# Substitution by substitution: a nanobody against a fission yeast RRM domain

The starting design is a 118-residue nanobody that sits across a strand, neighboring loops and a short helical stretch of its target, the RRM domain of the uncharacterized RNA-binding protein C902.04 from *Schizosaccharomyces pombe*. All structures and binding outcomes here are computed predictions, not measurements.

Target sequence: TALEVRNIPEEHFNEENIRSFFSKFGVLEKVELNPTHHSCVLEFTSHEAANNAWSSPEPIFNNRFIKIFWYNP

Starting nanobody: EVQLVESGGRLVRTGGSLRLSCAASGSTDSIYYVGWFRQAPGKEREVVALIRWSVGTTWHADFVKGRFTISRDNAKNTVYLQMNSLKPEDTAVYYCAALGEYDDTEYWGQGTQVTVSS

Predicted complex (target, then binder):
């Protein structure tokens, strides 16, 4: 399953920054940016990596308001 | 709406231990995380530790890693901060805070004073 990361500030809203932060959890298969919603969809190559990323409370980009949800098309 | 009440802050000696408690009430089923923050006089408030409400996964800031542990009581809406090996630089007002899952509202407690003496 895929993840949705919400509330990403414009200064960090690019694929390079997103991949740089989230690569600590595992290898990313896909990063799809949704600029009108300031969000992105992430797919990891493993379900374990996705679960570790989703469950982590670590402040993303030192911004505690960026939240991770399971993607729900 | 979420209400948070901290307790447990007091004077302790360097090297001592202390456990802070944060009781949450209200709309607690819509919380994304609960966390502990601290603010020393003349300094900015800083995040100490966070816990994901739904699953209980934790994160600790590097400056407290190995010394402080955030946890949650499975039977209660209570979050704890176990503070070990306390140092004078840990002296601060400690705040419990919660972030809403469906909005960006943060809810804050009134704070509890921790003082670490030499």
């Amino acid at each position: 399953t895929a993840l949705e990361v919400r509330n990403i500030p414009e200064e960090h809203f690019n694929e390079e920054n997103i991949r740089s932060f989230f690569s600590k959890f595992g290898v990313l298969e896909k990063v799809e940016l949704n600029p009108t919603h300031h969000s992105c969809v992430l797919e990891f190559t493993s379900h374990e990596a996705a679960n570790n990323a989703w469950s982590s409370p670590e402040p993303i980009f030192n911004n505690r308001f960026i939240k991770i949800f399971w993607y729900n098309p | 709406e979420v209400q948070l009440v901290e307790s447990g802050g007091r004077l302790v000696r360097t090297g001592g231990s202390l456990r802070l408690s944060c009781a949450a009430s209200g709309s607690t089923d819509s919380i994304y995380y609960v966390g502990w923050f601290r603010q020393a006089p003349g300094k900015e408030r800083e995040v100490v530790a966070l816990i994901r409400w739904s699953v209980g996964t934790t994160w600790h800031a590097d400056f407290v890693k190995g010394r402080f542990t955030i946890s949650r009581d499975n039977a209660k809406n209570t979050v704890y901060l176990q503070m070990n090996s306390l140092k004078p630089e840990d002296t601060a007002v400690y705040y419990c805070a919660a972030l809403g899952e469906y909005d960006d509202t943060e809810y804050w407690g009134q704070g509890t004073q921790v003082t670490v003496s030499s």

Residues are numbered sequentially along each chain, not by an antibody scheme.

In the binder's CDR1, Y32 rests against target K67 and hydrogen bonds to the backbone of target I68, while Y33 joins framework residue F37 against target R64. CDR2 lays L50, R52, V55, T57 and W59 over the target stretch from W54 to P59.

In CDR3, L99 touches target F65 and K67, and the backbones of G100, E101 and D103 hydrogen bond to that lysine. Binder D104 and E106 form salt bridges with target K67 and R64, respectively. This is our first working design, the reference for each variant until one surpasses it.

## Y32Q and Y102S

What happens when two binder tyrosines become smaller polar residues? Predicted affinity falls sharply with Y32Q and Y102S, and no reliable pose emerges. Y32 engages target K67 and I68, whereas Y102 only grazes K67, so losing the ring at 32 is the likelier cause, though the pair cannot prove it.

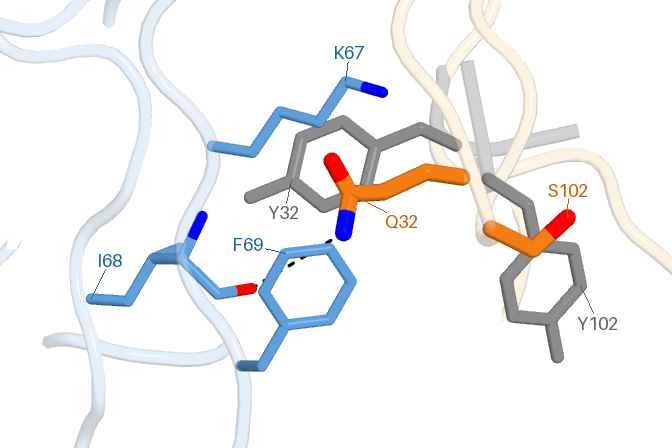
Y32Q and Y102S near target K67, I68 and F69, with old side chains in gray, new ones in orange and target residues in blue. The close-ups each come from a single predicted structure, whose polar contacts are dashed; a bond that most other predictions lack is treated as absent in the text.

## Y33W and T57L

How does the binder take the added bulk of Y33W and T57L? The pair is expected to hurt binding badly. Y33 ordinarily lies against target R64, and T57 against target S55 and P57. The variant cannot be placed with confidence, so its new contacts are unknown.

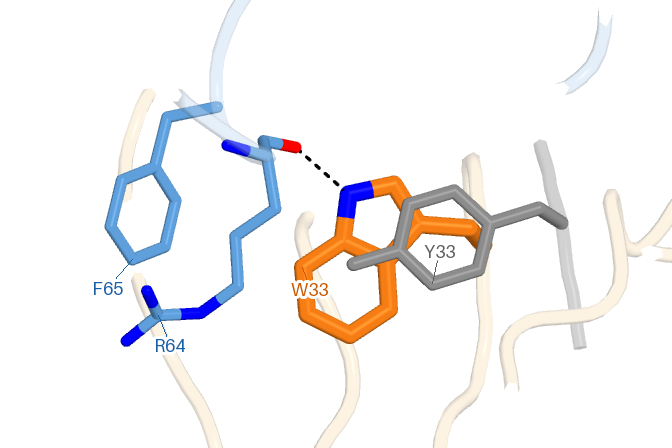
Y33W beside target R64 and F65.

## T57Q and D103L

What do T57Q and D103L do together? They are predicted to diminish binding greatly, leaving the pose uncertain. Binder T57 touches target S55 and P57, and D103 holds target K67 through its backbone. Leucine has the same backbone atoms, but might favor a different loop shape.

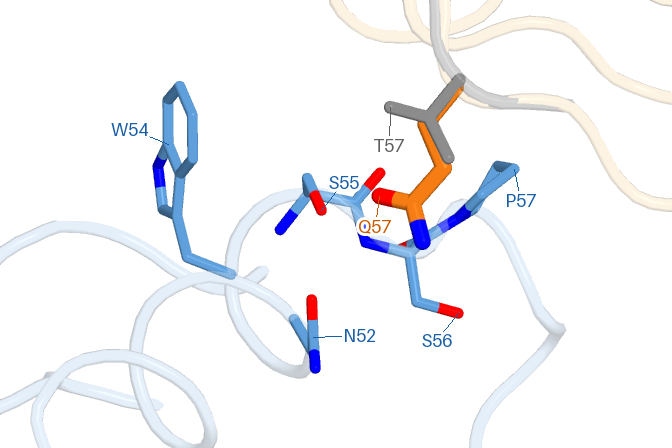
T57Q, with the variant overlaid on the working design's pose, near target W54, S55, S56 and P57.

## R52S and L99E

Where do R52S and L99E take the design? Predicted affinity drops steeply, with no dependable binding geometry. Serine probably cannot cover target S56 and P57 as arginine does, and glutamate puts a charge where leucine meets target F65 and K67. Either could be responsible.

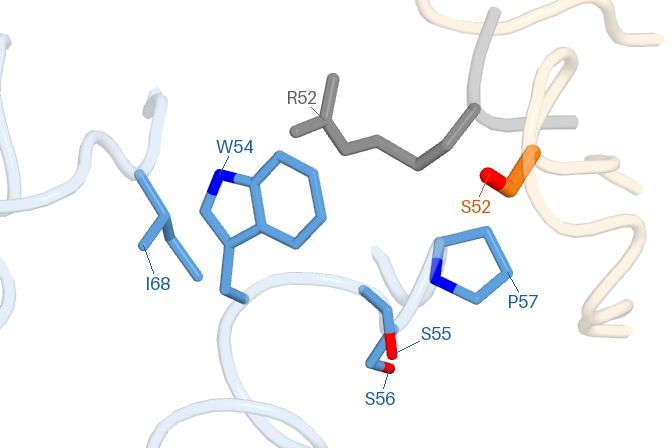
R52S alongside target W54 through P57 and I68.

## R52K and D104Y

What comes of R52K and D104Y? They are predicted to boost binding. Where binder R52 leans on target S56 and P57, K52 hydrogen bonds to the backbone of target W54 and touches S55 and P57.

Binder Y104 gives up the aspartate's hydrogen bond to target N7 and salt bridge to K67, lying instead against N7, F65 and K67. Binder E101 also loses touch with target F69. A lysine amine suits backbone carbonyls and a ring suits phenylalanine, so either substitution may contribute. Both enter the working design.

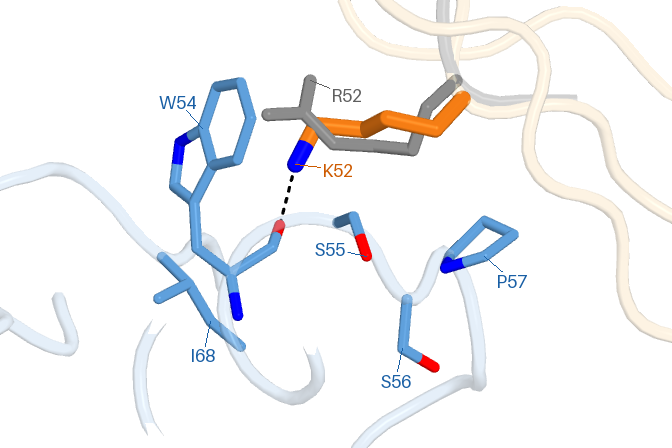
R52K alongside target W54 through P57 and I68.

## Y32R and I51V

How does the design respond to Y32R and I51V? Predicted affinity falls a long way, and no convincing complex forms. Binder I51 only brushes target P57. Arginine at 32 would replace a ring lying on target K67 with a like charge, a plausible source of repulsion.

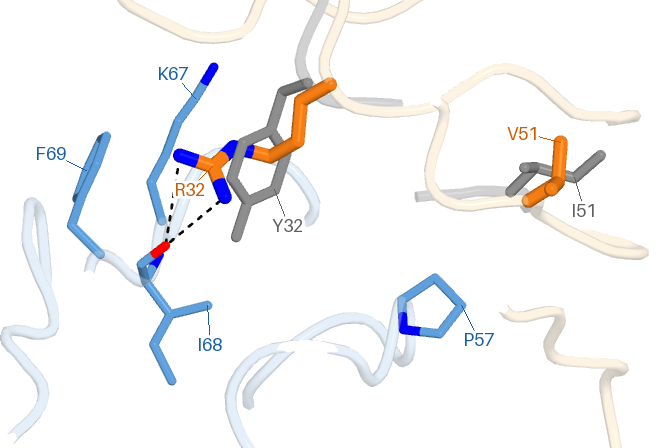
Y32R and I51V with target P57, K67, I68 and F69.

## T57L and T58M

What if neighboring threonines turn hydrophobic, as T57L and T58M? Predicted affinity rises. Binder L57 keeps the threonine's partners, target S55 and P57, and position 58 still only skims P57.

The contacts shift elsewhere. Binder Y32 reaches target F69, and Y33 trades a hydrogen bond to target R64 for packing and a backbone hydrogen bond at target P57, which binder L50 no longer touches. The pair may subtly reseat the nanobody around that proline, and both substitutions are carried forward. Leucine's presence here also casts suspicion on Y33W in their earlier pairing.

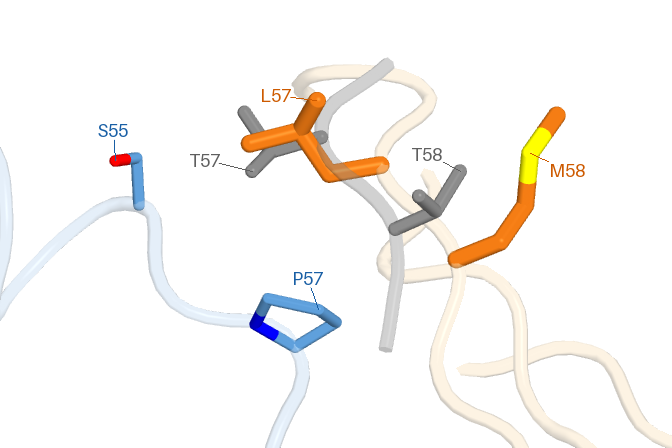
T57L and T58M next to target S55 and P57.

## Y33Q and Y104Q

What is the effect of two glutamines, Y33Q and Y104Q? They are expected to hurt severely, and the pose is unresolved. Binder Y33 spans target P57 and R64, while Y104 now covers target N7 and F65. Glutamine can hydrogen bond, but lacks the broad, flat face these sites seem to favor.

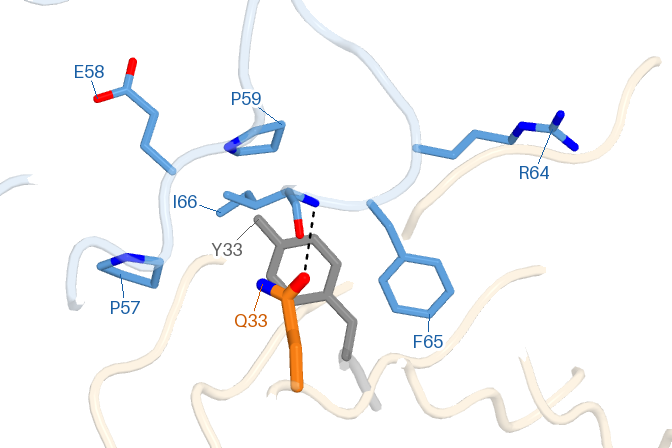
Y33Q among target P57 through P59 and R64 through I66.

## Y32Q and E106Y

How does Y32Q fare alongside E106Y? Predicted affinity plunges, with no trustworthy pose to inspect. The binder loses both the ring that meets target K67 and F69 and the charge that pairs with target R64. Y32Q has again come with a partner, so its own cost remains uncertain.

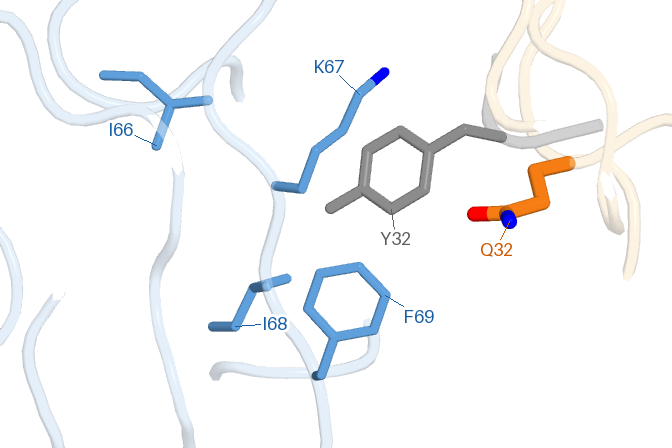
Y32Q beside target I66 through F69.

## V55T and L57Y

What follows from V55T and L57Y in CDR2? They are predicted to diminish binding. Binder T55 retains valine's contacts with target W54 and S55 and adds a hydrogen bond to the S55 backbone, but Y57 keeps only S55, losing target P57.

Binder Y33 also leaves that proline and hydrogen bonds to target R64, while L50 returns to the proline and K52 loses a bond to the backbone of target S56. The new hydrogen bonds apparently do not repay this rearrangement.

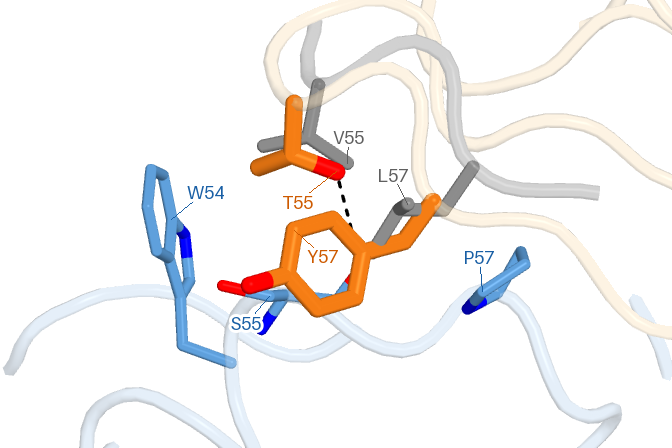
V55T and L57Y near target W54, S55 and P57.

## Y33N and E106Y

What does pairing Y33N with E106Y do? It is expected to hurt greatly, and the variant finds no clear placement. Binder Y33 and E106 both engage target R64, through packing and charge respectively, so replacing both may leave that arginine poorly held.

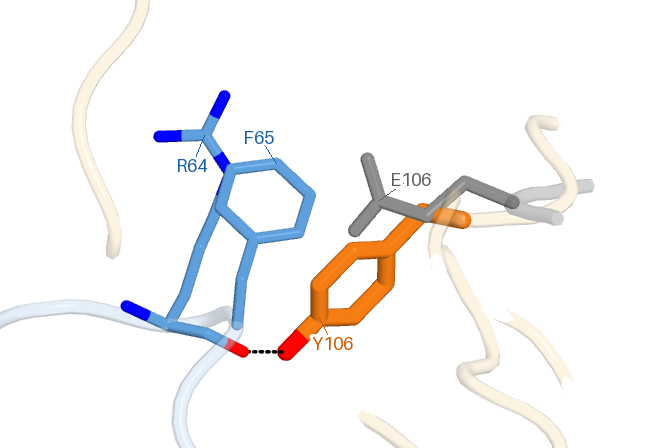
E106Y beside target R64 and F65.

## L57T and Y104D

What happens when L57T and Y104D restore two starting residues? Predicted affinity falls. Binder T57 still touches target S55 and P57, and D104 keeps target F65 while recovering its hydrogen bond to N7 and salt bridge to K67.

However, binder Y32 loses target F69 and Y33 loses target P57, even as L50 and K52 pick up packing. The larger side chains may support a better overall fit, but their individual shares cannot be separated.

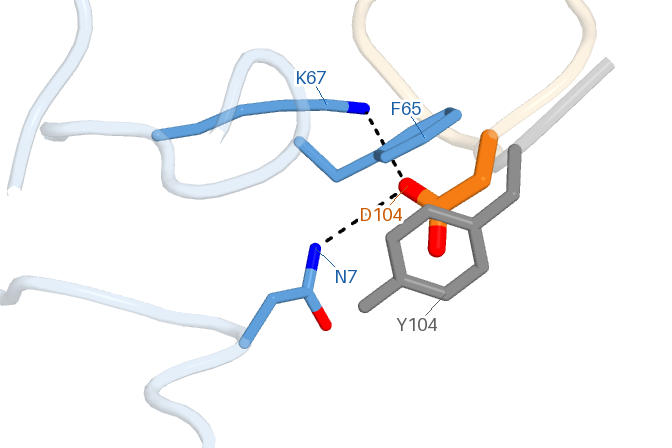
Y104D with target N7, F65 and K67.

## Y33W and K52R

How do the chemically conservative Y33W and K52R perform? They are predicted to diminish binding substantially. Binder W33 stays on target R64 and hydrogen bonds to its backbone, but abandons P57. Binder R52 rests on target S55 and P57 without lysine's bonds to the W54 and S56 backbones. Binder Y32, L57 and L99 also shed contacts, suggesting a disturbance across the interface.

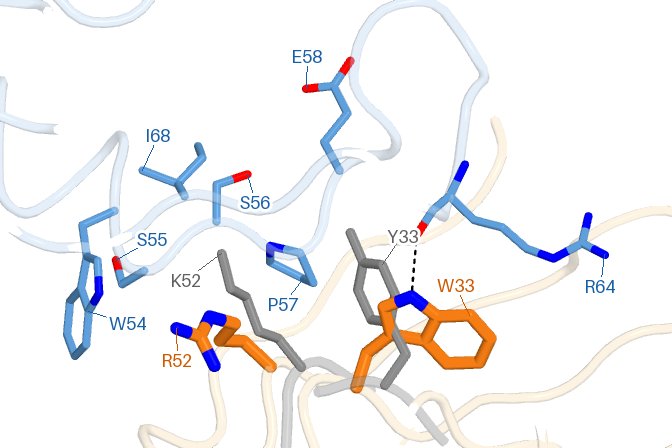
K52R and Y33W with target W54 through E58, R64 and I68.

## K52L and E101W

What about exchanging charges for hydrophobic groups with K52L and E101W? Predicted affinity drops heavily, and no pose is credible. Leucine's side chain cannot donate lysine's hydrogen bonds to target W54 and S56. Tryptophan might also disturb the loop where binder E101's backbone meets target K67.

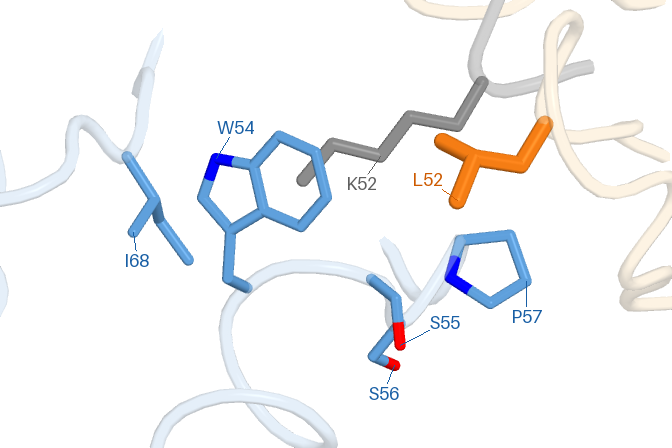
K52L near target W54 through P57 and I68.

## Y33Q and K52R

How does Y33Q combine with K52R? The pair is expected to hurt considerably, and its placement is too uncertain to interpret. Binder Y33 and K52 both touch target P57 and hydrogen bond to the backbone at or near it. Their replacements can donate hydrogen bonds too, so shape and reach probably matter.

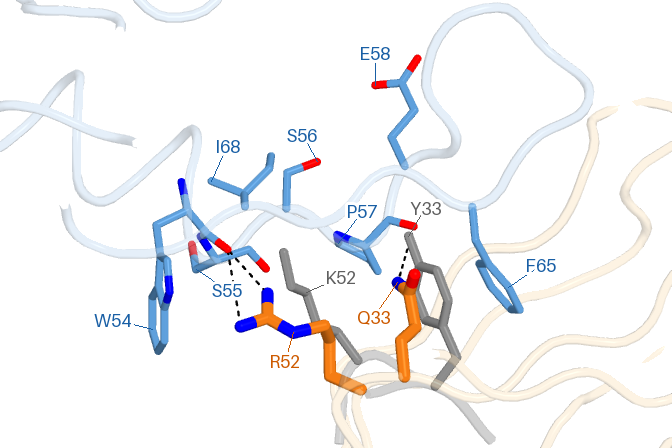
K52R and Y33Q with target W54 through E58, F65 and I68.

## Y33W and Y104K

What results from Y33W with Y104K? Predicted affinity falls sharply. Binder W33 again bonds to the backbone of target R64 and leaves P57, while K104 keeps target N7 but loses F65. Binder Y32, K52 and L99 lose contacts as well. The new positive charge may also be unwelcome near target K67.

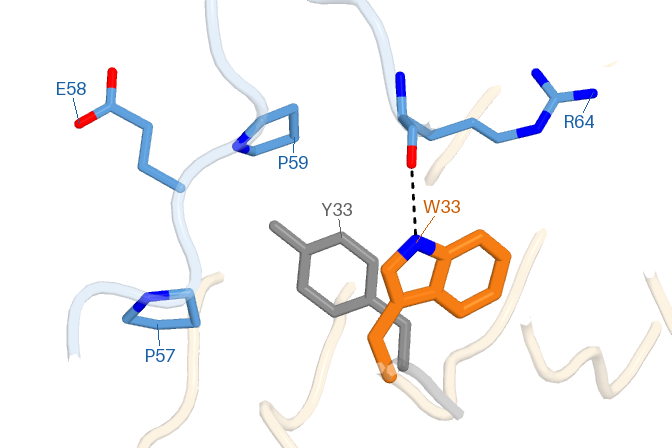
Y33W near target P57, E58, P59 and R64.

## W59Y and E106V

Where do the smaller side chains of W59Y and E106V lead? They are predicted to diminish binding greatly. Binder Y59 touches target P57, E58 and P59, just as tryptophan does. Binder V106 keeps target F65 but cannot form the salt bridge to R64. That lost charge pair is the most visible explanation, although the smaller ring could contribute.

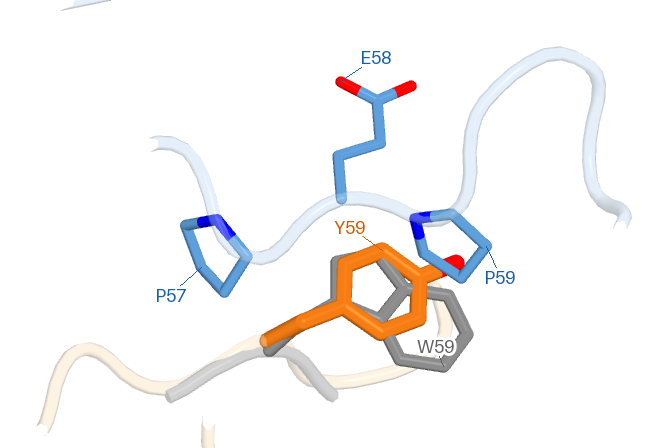
W59Y beside target P57, E58 and P59.

## Y33K and E106F

What do Y33K and E106F bring? Predicted affinity falls steeply, without a well-defined pose. The binder loses its ring against target P57 and R64, along with the acid that pairs with R64. Adding a positive charge near that arginine while removing a negative one is plausibly repulsive.

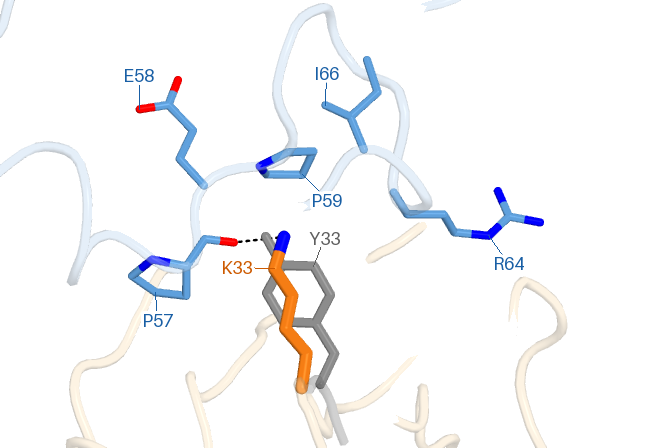
Y33K among target P57 through P59, R64 and I66.

## M58L and E101A

How do M58L and E101A play out? They are expected to hurt badly. Yet binder L58 grazes target P57 as methionine does, and A101 preserves the backbone hydrogen bond to target K67. The contacts do not explain this result.

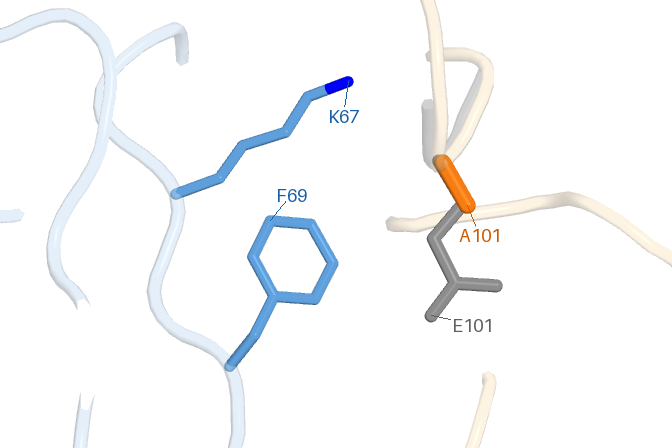
E101A near target K67 and F69.

## The resulting design

The best design carries R52K, T57L, T58M and D104Y. Its predicted binding is far better than the starting design's, and its interface is modelled with moderate confidence.

Final nanobody: EVQLVESGGRLVRTGGSLRLSCAASGSTDSIYYVGWFRQAPGKEREVVALIKWSVGLMWHADFVKGRFTISRDNAKNTVYLQMNSLKPEDTAVYYCAALGEYDYTEYWGQGTQVTVSS

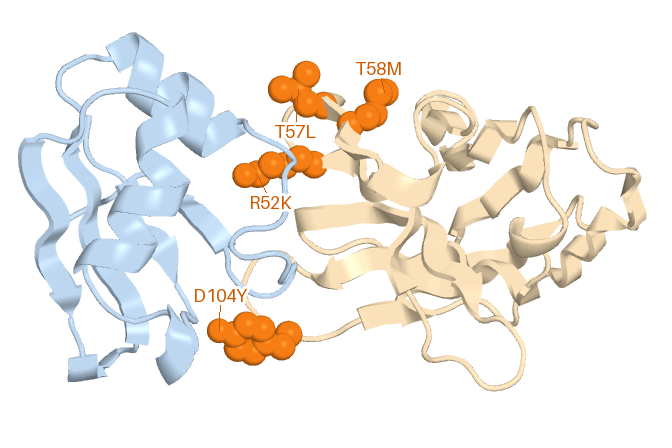
The whole final complex, with the target in pale blue, the binder in pale orange and side chains that differ from the start as orange spheres.

## What this target wants from a binder

Every variant pairs two substitutions, so preferences at single positions are inferences.

Around target R64, the predictions favor tyrosine at binder position 33, which also reaches target P57, and glutamate at 106 for the salt bridge, with F37 and L99 packing alongside. Around target K67, they favor tyrosine at 32 and a CDR3 loop that presents the backbones of 100, 101 and 103. Nearby, tyrosine at 104 suits target N7 and F65.

Along target W54 to P59, the favored binder combines lysine at 52, donating hydrogen bonds to the target backbone, with a hydrophobic surface of L50, V55, L57 and W59, and M58 at its edge.

The predictions argue against replacing binder Y32, Y33 or E106, even with another aromatic at 33, and against adding positive charge near target R64 or K67. They also counsel caution with residues that touch lightly or only through backbone, and with gaining a hydrogen bond or salt bridge at the expense of the fit around target P57.